Client: What is the target, and where does the binder sit on it?

Consultant: It is the UPF0102 protein C0593_11305 from a Marinilabiliales bacterium. The site is mainly a set of strands and the loops around them, which a 67-residue minibinder covers with two helices and a connecting loop. Every structure and binding effect we discuss is computed rather than measured.

Client: Here is the target sequence: MAKHLETGKQGENIAADYIASKKYKILARNWTAGHLELDIVAKKDNMLIIVEVKTRSGNLEMYNPAIAVNKQKQRQLIRAANRYILAYNINEEVRFDIISVFINGNEHAISHLEDAFYPTL

And here is the starting binder: RRRRMTKEEEVEKAREQFEEIGQDFKDSGLPLTPAIIESIREDLEIAHGGDPRIDREMEKAFERANQ

Structure prediction before any mutation:
């Protein structure tokens, strides 16, 4: 049984519950178009919010930079967001957020960074 | 069309976010370890370009959360 796959799904569920508790309206989860993916698409204050979820578990004493949202990932997210915008005729401004979920046993903590990067318009 | 935030507004918003993060770790009982802080700092550098005022606010908020 692949615990890291279960942990990633757990992290996404935790992030979704968190954003809903902050009065965001979740429009889609795990949205795909071809090989493009968006973890959470939400709406708040007449703005479309694209949320990338990072999940860290196990030994929280160790830093793992491999899960960073680098420039390549940012371009992939922007491309996916544009596809979503076209598919659903979105007219709202778009914001990209990063939610990091840190899991240790039955406990978790959230880092939510709003407006983590800007698309090239 | 979104109004551009002033630097002062950016710093204050970041401070509020760090306080919320720190409180969530405190409520959960999870420590803000150096590894966790570095993970958050990396994302913050992407978002804010390594602004020392914002980094200082992060350090203050997380120090308070760790007591």
């Amino acid at each position: 049984m692949a615990k890291h796959l279960e942990t990633g799904k757990q992290g996404e569920n935790i992030a979704a519950d968190y954003i809903a508790s902050k009065k965001y309206k979740i429009l889609a989860r795990n949205w795909t178009a071809g090989h493009l993916e968006l973890d959470i698409v939400a709406k708040k204050d007449n703005m479309l919010i694209i949320v990338e979820v990072k999940t860290r578990s196990g030994n929280l004493e160790m830093y793992n930079p491999a899960i960073a949202v680098n420039k390549q990932k940012q371009r992939q997210l922007i491309r996916a967001a544009n596809r979503y915008i076209l598919a659903y005729n979105i007219n709202e401004e778009v914001r990209f957020d990063i939610i990091s979920v840190f899991i240790n046993g039955n406990e978790h903590a959230i880092s939510h960074l709003e407006d983590a990067f800007y698309p090239t318009l | 069309r979104r109004r551009r935030m002033t630097k002062e507004e950016e710093v204050e918003k970041a401070r509020e976010q760090f306080e919320e993060i720190g409180q969530d770790f405190k409520d959960s009982g999870l420590p803000l370890t150096p590894a966790i802080i570095e993970s958050i700092r990396e994302d913050l550098e992407i978002a804010h370009g390594g602004d020392p005022r914002i980094d200082r606010e992060m350090e203050k908020a997380f120090e308070r959360a760790n007591q």

I'm worried that E to Q at position 38 might wreck binding. Should I be?

Consultant: No, predicted binding stays about the same. This residue in the binder's second helix rests against the target's Y63 as either glutamate or glutamine, so its charge seems dispensable. The binder's S39 loses contact with target F102 at no evident cost. The starting sequence remains our working design.

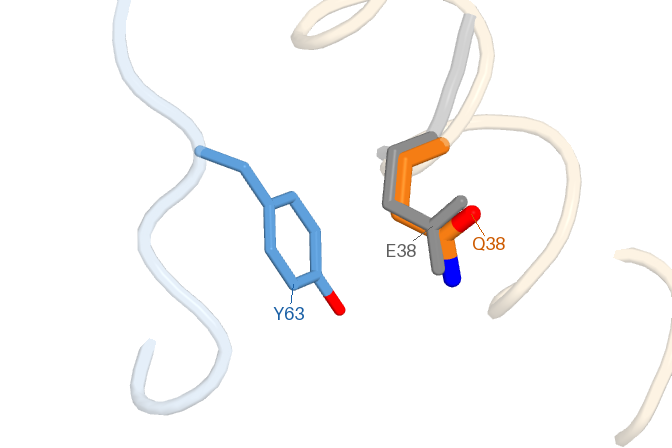
E to Q at position 38 beside target Y63, with the old side chain gray, the new one orange and target residues blue. Dashes in these pictures mark polar contacts in a single prediction; the text counts only contacts that most of the models share.

Client: What verdict would you give L to N at position 30?

Consultant: Unfavourable; predicted binding goes down. In the binder's connecting loop, L30 lies against the target's N104, E107 and H108. Asparagine instead hydrogen-bonds to the H108 backbone and touches target A109. That bond apparently cannot replace the packing leucine provides, so we keep L30.

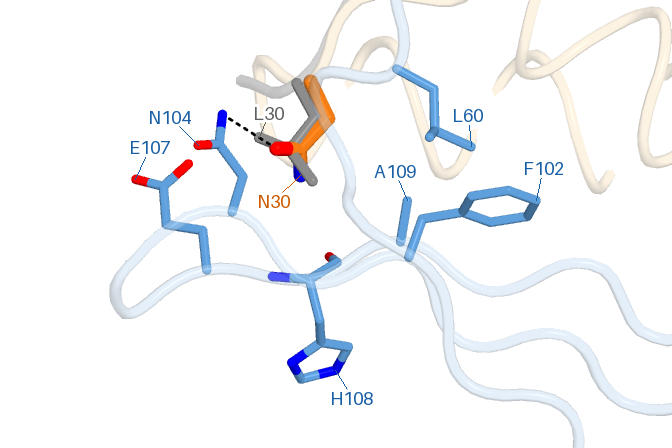
L to N at position 30, with target N104, E107, H108 and A109.

Client: Does L to Y at position 30 lose or gain affinity relative to the working design?

Consultant: It is predicted to lose affinity. Tyrosine keeps leucine's partners and adds target F102, I103 and A109. However, binder T33 loses its hydrogen bond to the target's L60 backbone, and binder A35 loses target E61 and M62. The larger ring may displace the neighbouring stretch, outweighing gains elsewhere. Leucine stays.

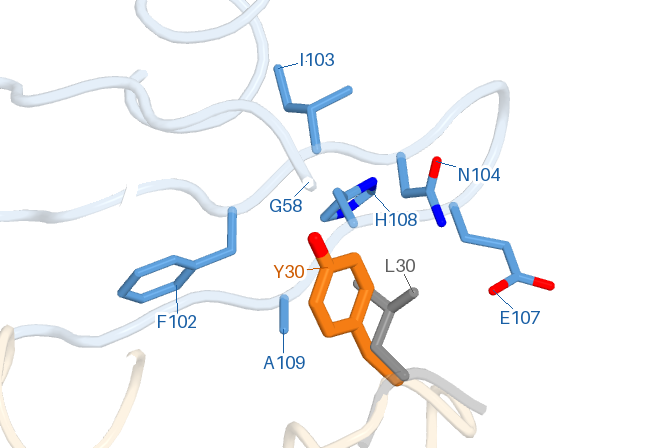
L to Y at position 30, with target F102, I103, N104, E107, H108 and A109.

Client: Does binding get worse or better with F to M at position 25?

Consultant: Far worse, by prediction. F25, in the binder's first helix, sits against the target's F102 and A109, while methionine reaches only A109. A flexible chain probably cannot reproduce the fit between two aromatic rings. We keep F25.

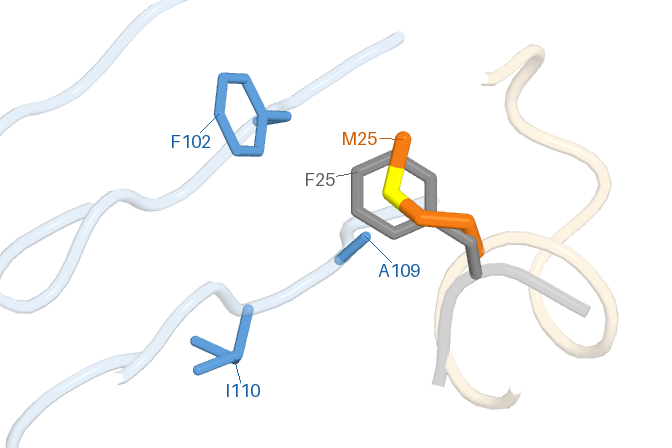
F to M at position 25, with target F102, A109 and I110.

Client: How does E to L at position 42 alter recognition of the target?

Consultant: Modelled recognition is essentially unchanged. E42, in the binder's second helix, hydrogen-bonds to target Y63, whereas leucine finds no lasting partner. Either that bond is worth little, or new contacts compensate, with binder Q17 reaching the target's E114 backbone and binder A47 meeting target F117. The change is not carried forward.

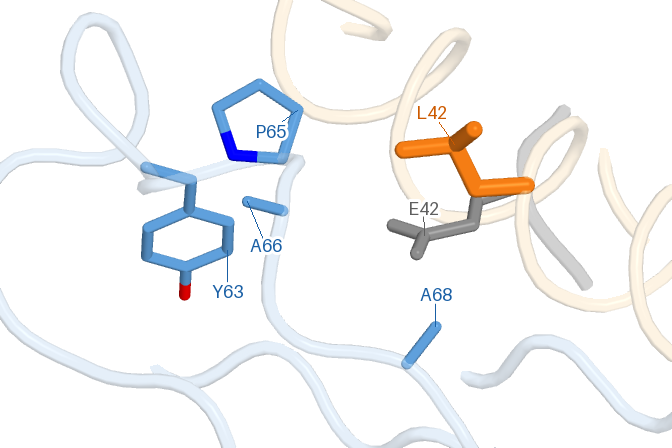
E to L at position 42, with target Y63, P65, A66 and A68.

Client: Is complex formation favoured or disfavoured by L to A at position 44?

Consultant: Favoured, in the prediction. Both side chains only graze the target's L113, but further along the second helix, binder A47 gains a backbone-to-backbone hydrogen bond with target A116, while binder S39 loses target F102. Removing bulk may let the helix settle a little differently. A44 enters the working design.

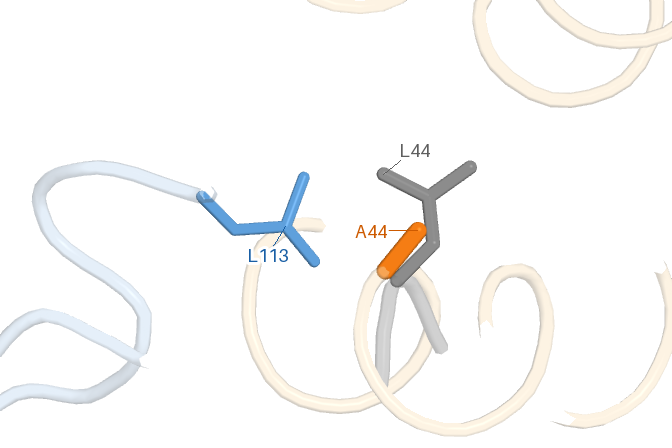
L to A at position 44, with target L113.

Client: Should I worry that D to S at position 24 might spoil binding?

Consultant: No, it is expected to enhance it. Both residues hydrogen-bond from the binder's first helix to the target's I110 backbone. The only contact difference is that binder L30 loses a touch on target A109, which doesn't explain the gain. Perhaps serine makes the bond without the cost of partly burying a charge. S24 joins A44 in the working design.

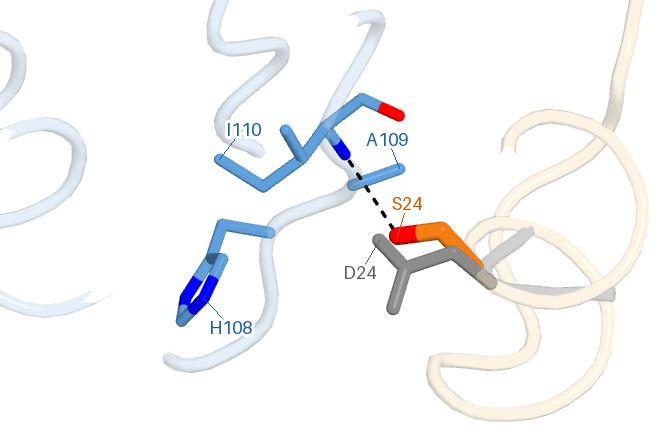
D to S at position 24, with target H108, A109 and I110.

Client: What is your verdict on E to K at position 20?

Consultant: Neutral; computed binding is flat. E20, in the binder's first helix, forms a salt bridge with target K22, and lysine has no stable contact. Exposed salt bridges often contribute little because water competes for both charges, which may apply here. E20 stays.

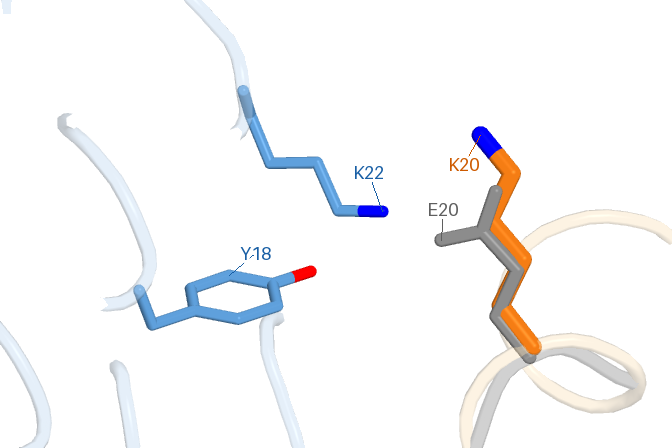
E to K at position 20, with target Y18 and K22.

Client: Does F to P at position 25 gain or lose affinity against the working design?

Consultant: It loses a great deal of predicted affinity. Phenylalanine meets target F102 and A109, but the proline variant cannot be placed reliably on the target, so its contacts are unknown. Proline removes the aromatic ring and a backbone hydrogen-bond donor, and may distort the first helix. We drop it.

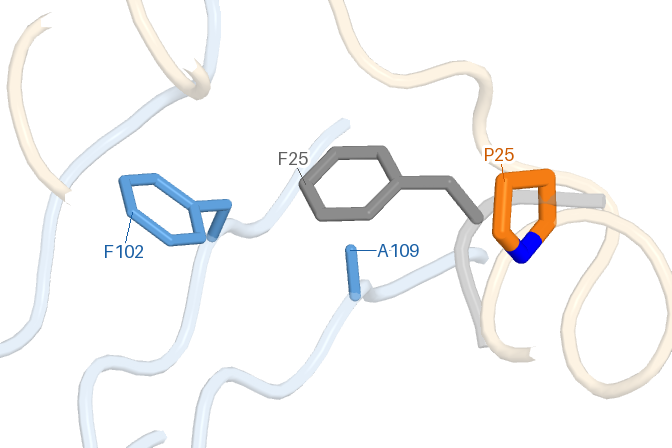
F to P at position 25, with target F102 and A109.

Client: Is binding better or worse with A to S at position 35?

Consultant: Most likely neither, as modelled. Early in the binder's second helix, A35 nestles against target M62 and Y63. Serine instead hydrogen-bonds to target R56 and the Y63 backbone. Exchanging a small nonpolar contact for polar ones looks like an even trade, and we retain A35.

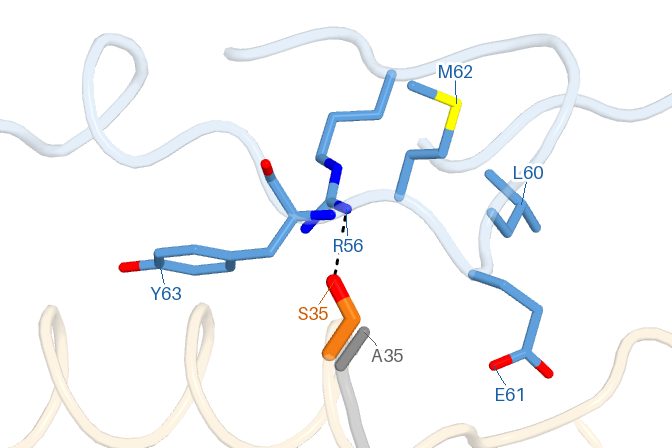
A to S at position 35, with target R56, M62 and Y63.

Client: What does F to M at position 18 do to recognition?

Consultant: Predicted recognition worsens. Both residues, in the binder's first helix, only brush target L113, and binder A35 even gains a contact with target E61, so the interface offers no clear explanation. The ring might support the binder's own fold. F18 stays.

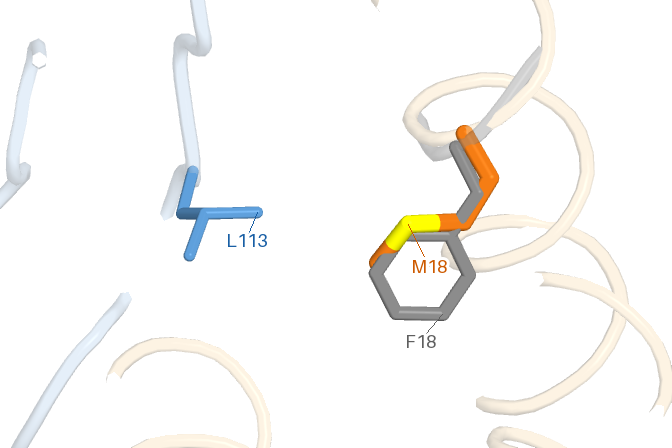
F to M at position 18, with target L113.

Client: Does R to T at position 3 favour or disfavour the complex?

Consultant: Neither; formation is predicted to be unaffected. This position lies in the loop at the binder's beginning, where neither arginine nor threonine holds on to the target, so there is presumably little to lose or gain. The working design stands.

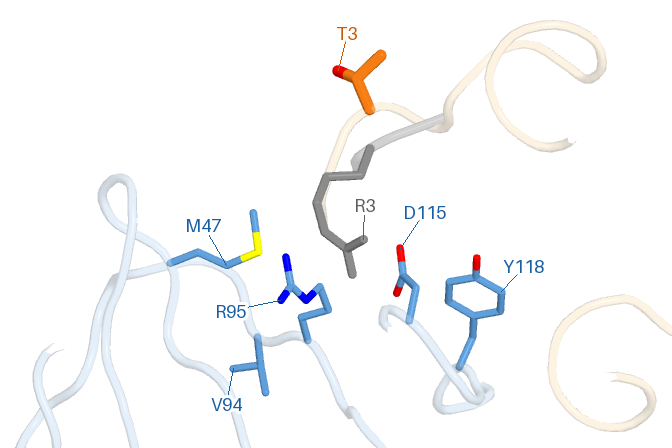
R to T at position 3, with target M47, R95, D115 and Y118.

Client: I'm worried that S to I at position 24 might harm binding. Should I be?

Consultant: Yes, binding is predicted to worsen. Isoleucine leans on target Y18 and A109, and some packing appears elsewhere, but the hydrogen bond to the target's I110 backbone disappears. Both aspartate and serine make that bond, suggesting this spot suits a polar partner more than added nonpolar surface. We keep S24.

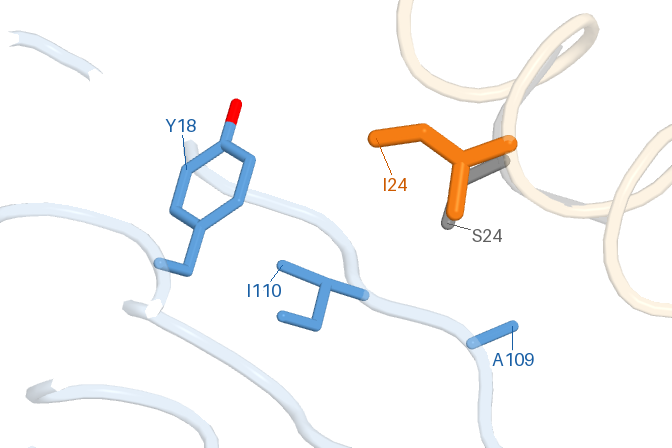
S to I at position 24, with target Y18, A109 and I110.

Client: How would you judge D to W at position 43?

Consultant: Unfavourably; computed binding goes down. D43, in the binder's second helix, forms a salt bridge with target K54 and touches target I98. Tryptophan gives up the bridge and spreads over the target's V69, I98, L113 and A116. Those partners are nonpolar, so the trouble may be its size or shape. The binder's distant L30 also trades target N104 for L60, hinting at a shifted fit. The change is set aside.

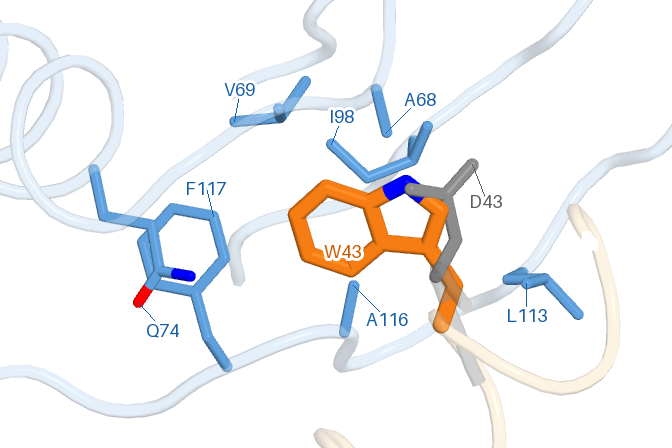
D to W at position 43, with target V69, I98, L113 and A116.

Client: Is affinity lost or gained with L to F at position 30?

Consultant: Lost, according to the prediction. Phenylalanine retains target N104, E107 and H108 and adds L60, F102, I103 and A109, so the contacts alone don't account for it. Together with the asparagine and tyrosine rounds, this suggests that the binder's loop prefers a medium-sized aliphatic side chain. L30 remains.

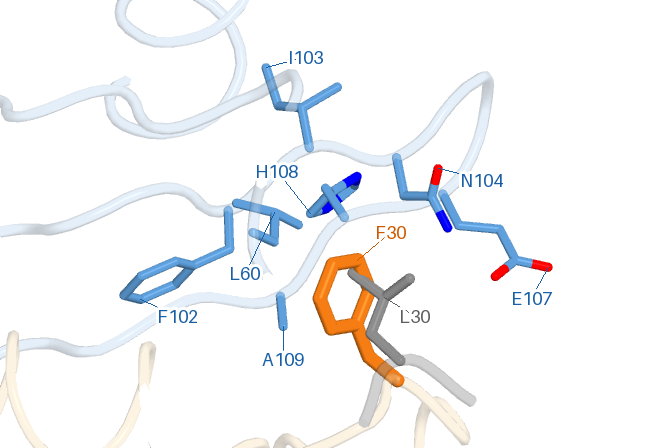
L to F at position 30, with target L60, F102, N104, E107 and H108.

Client: Does binding improve or decline with F to I at position 25?

Consultant: It is predicted to decline sharply. Isoleucine loses target F102 and scarcely reaches target A109. The binder's L30 and S39 pick up contacts with F102, but without rescuing the design. Being hydrophobic seems insufficient here; the ring's reach and flat shape probably matter. We keep F25.

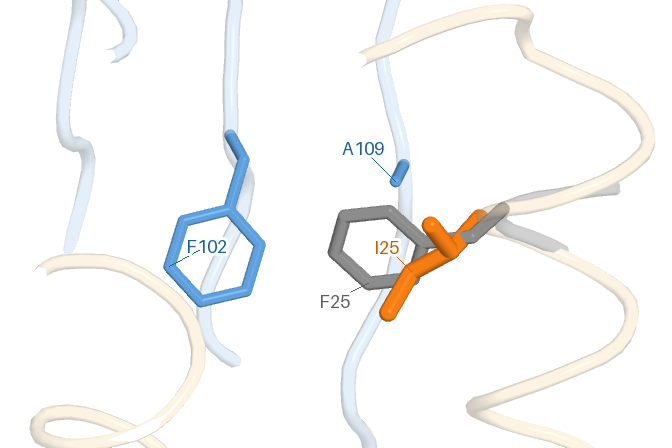
F to I at position 25, with target F102 and A109.

Client: How does F to H at position 18 affect recognition?

Consultant: Modelled recognition worsens. Histidine loses phenylalanine's faint contact with target L113, which binder D43 now touches. That small difference explains little. Since methionine also fares worse, I infer that a large nonpolar ring helps hold the binder's helices in position. F18 is retained.

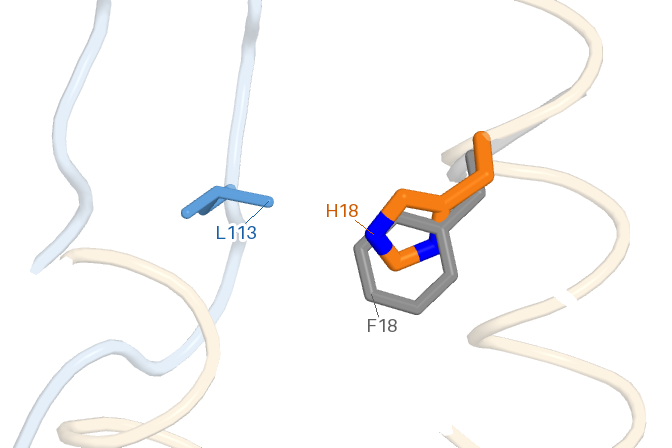
F to H at position 18, with target L113.

Client: Is complex formation favoured or disfavoured by D to I at position 43?

Consultant: Favoured, as predicted. Isoleucine gives up the salt bridge to target K54, keeps target I98 and adds target L113. A compact hydrophobic side chain plausibly suits this nonpolar patch better than charged aspartate or bulky tryptophan. Both replacements lose the bridge, so that loss alone cannot explain the tryptophan round. I43 goes into the working design.

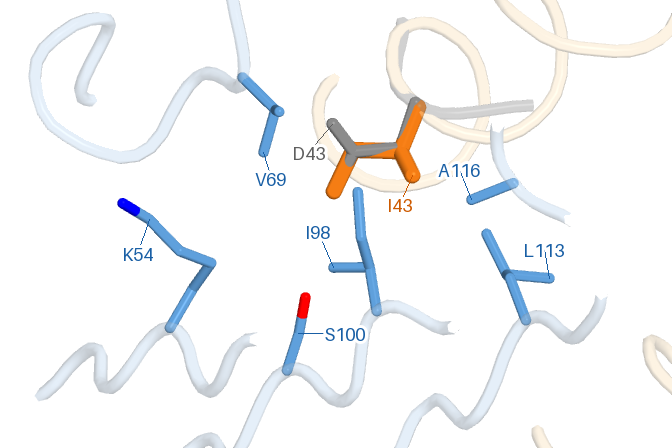
D to I at position 43, with target K54, I98 and L113.

Client: Which design comes out best overall?

Consultant: The one combining L to A at position 44, D to S at position 24 and D to I at position 43. It is predicted to bind far better than the start, and its interface is modelled with confidence.

Its sequence is: RRRRMTKEEEVEKAREQFEEIGQSFKDSGLPLTPAIIESIREIAEIAHGGDPRIDREMEKAFERANQ

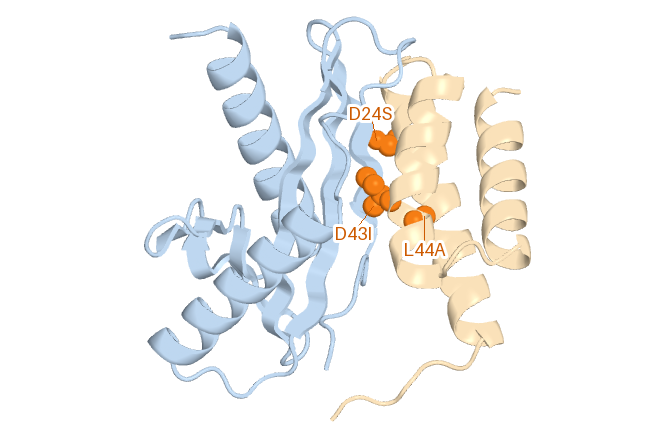
The whole final complex, with the target pale blue, the binder pale orange and the side chains that differ from the start as orange spheres.

Client: So what does this target want from a binder?

Consultant: The predictions favour nonpolar side chains of particular shapes. Above all, they favour phenylalanine at binder position 25, against target F102 and A109. They also prefer leucine at 30, beside target E107 and H108, and isoleucine at 43, on target I98 and L113. Position 24 does best with a small, neutral hydrogen-bonding residue facing the target's I110 backbone. Phenylalanine at 18 and alanine at 44 seem to help indirectly, since both hardly touch the target.

Binder positions 3, 20, 35, 38 and 42 each tolerate the one change tried, even where it removes a salt bridge or hydrogen bond. The predictions argue against replacing either phenylalanine, putting asparagine or an aromatic ring at 30, giving up the hydrogen bond at 24, or placing something as large as tryptophan at 43. Several of those changes touch more of the target and still weaken predicted binding, so fit appears to matter more here than added bulk.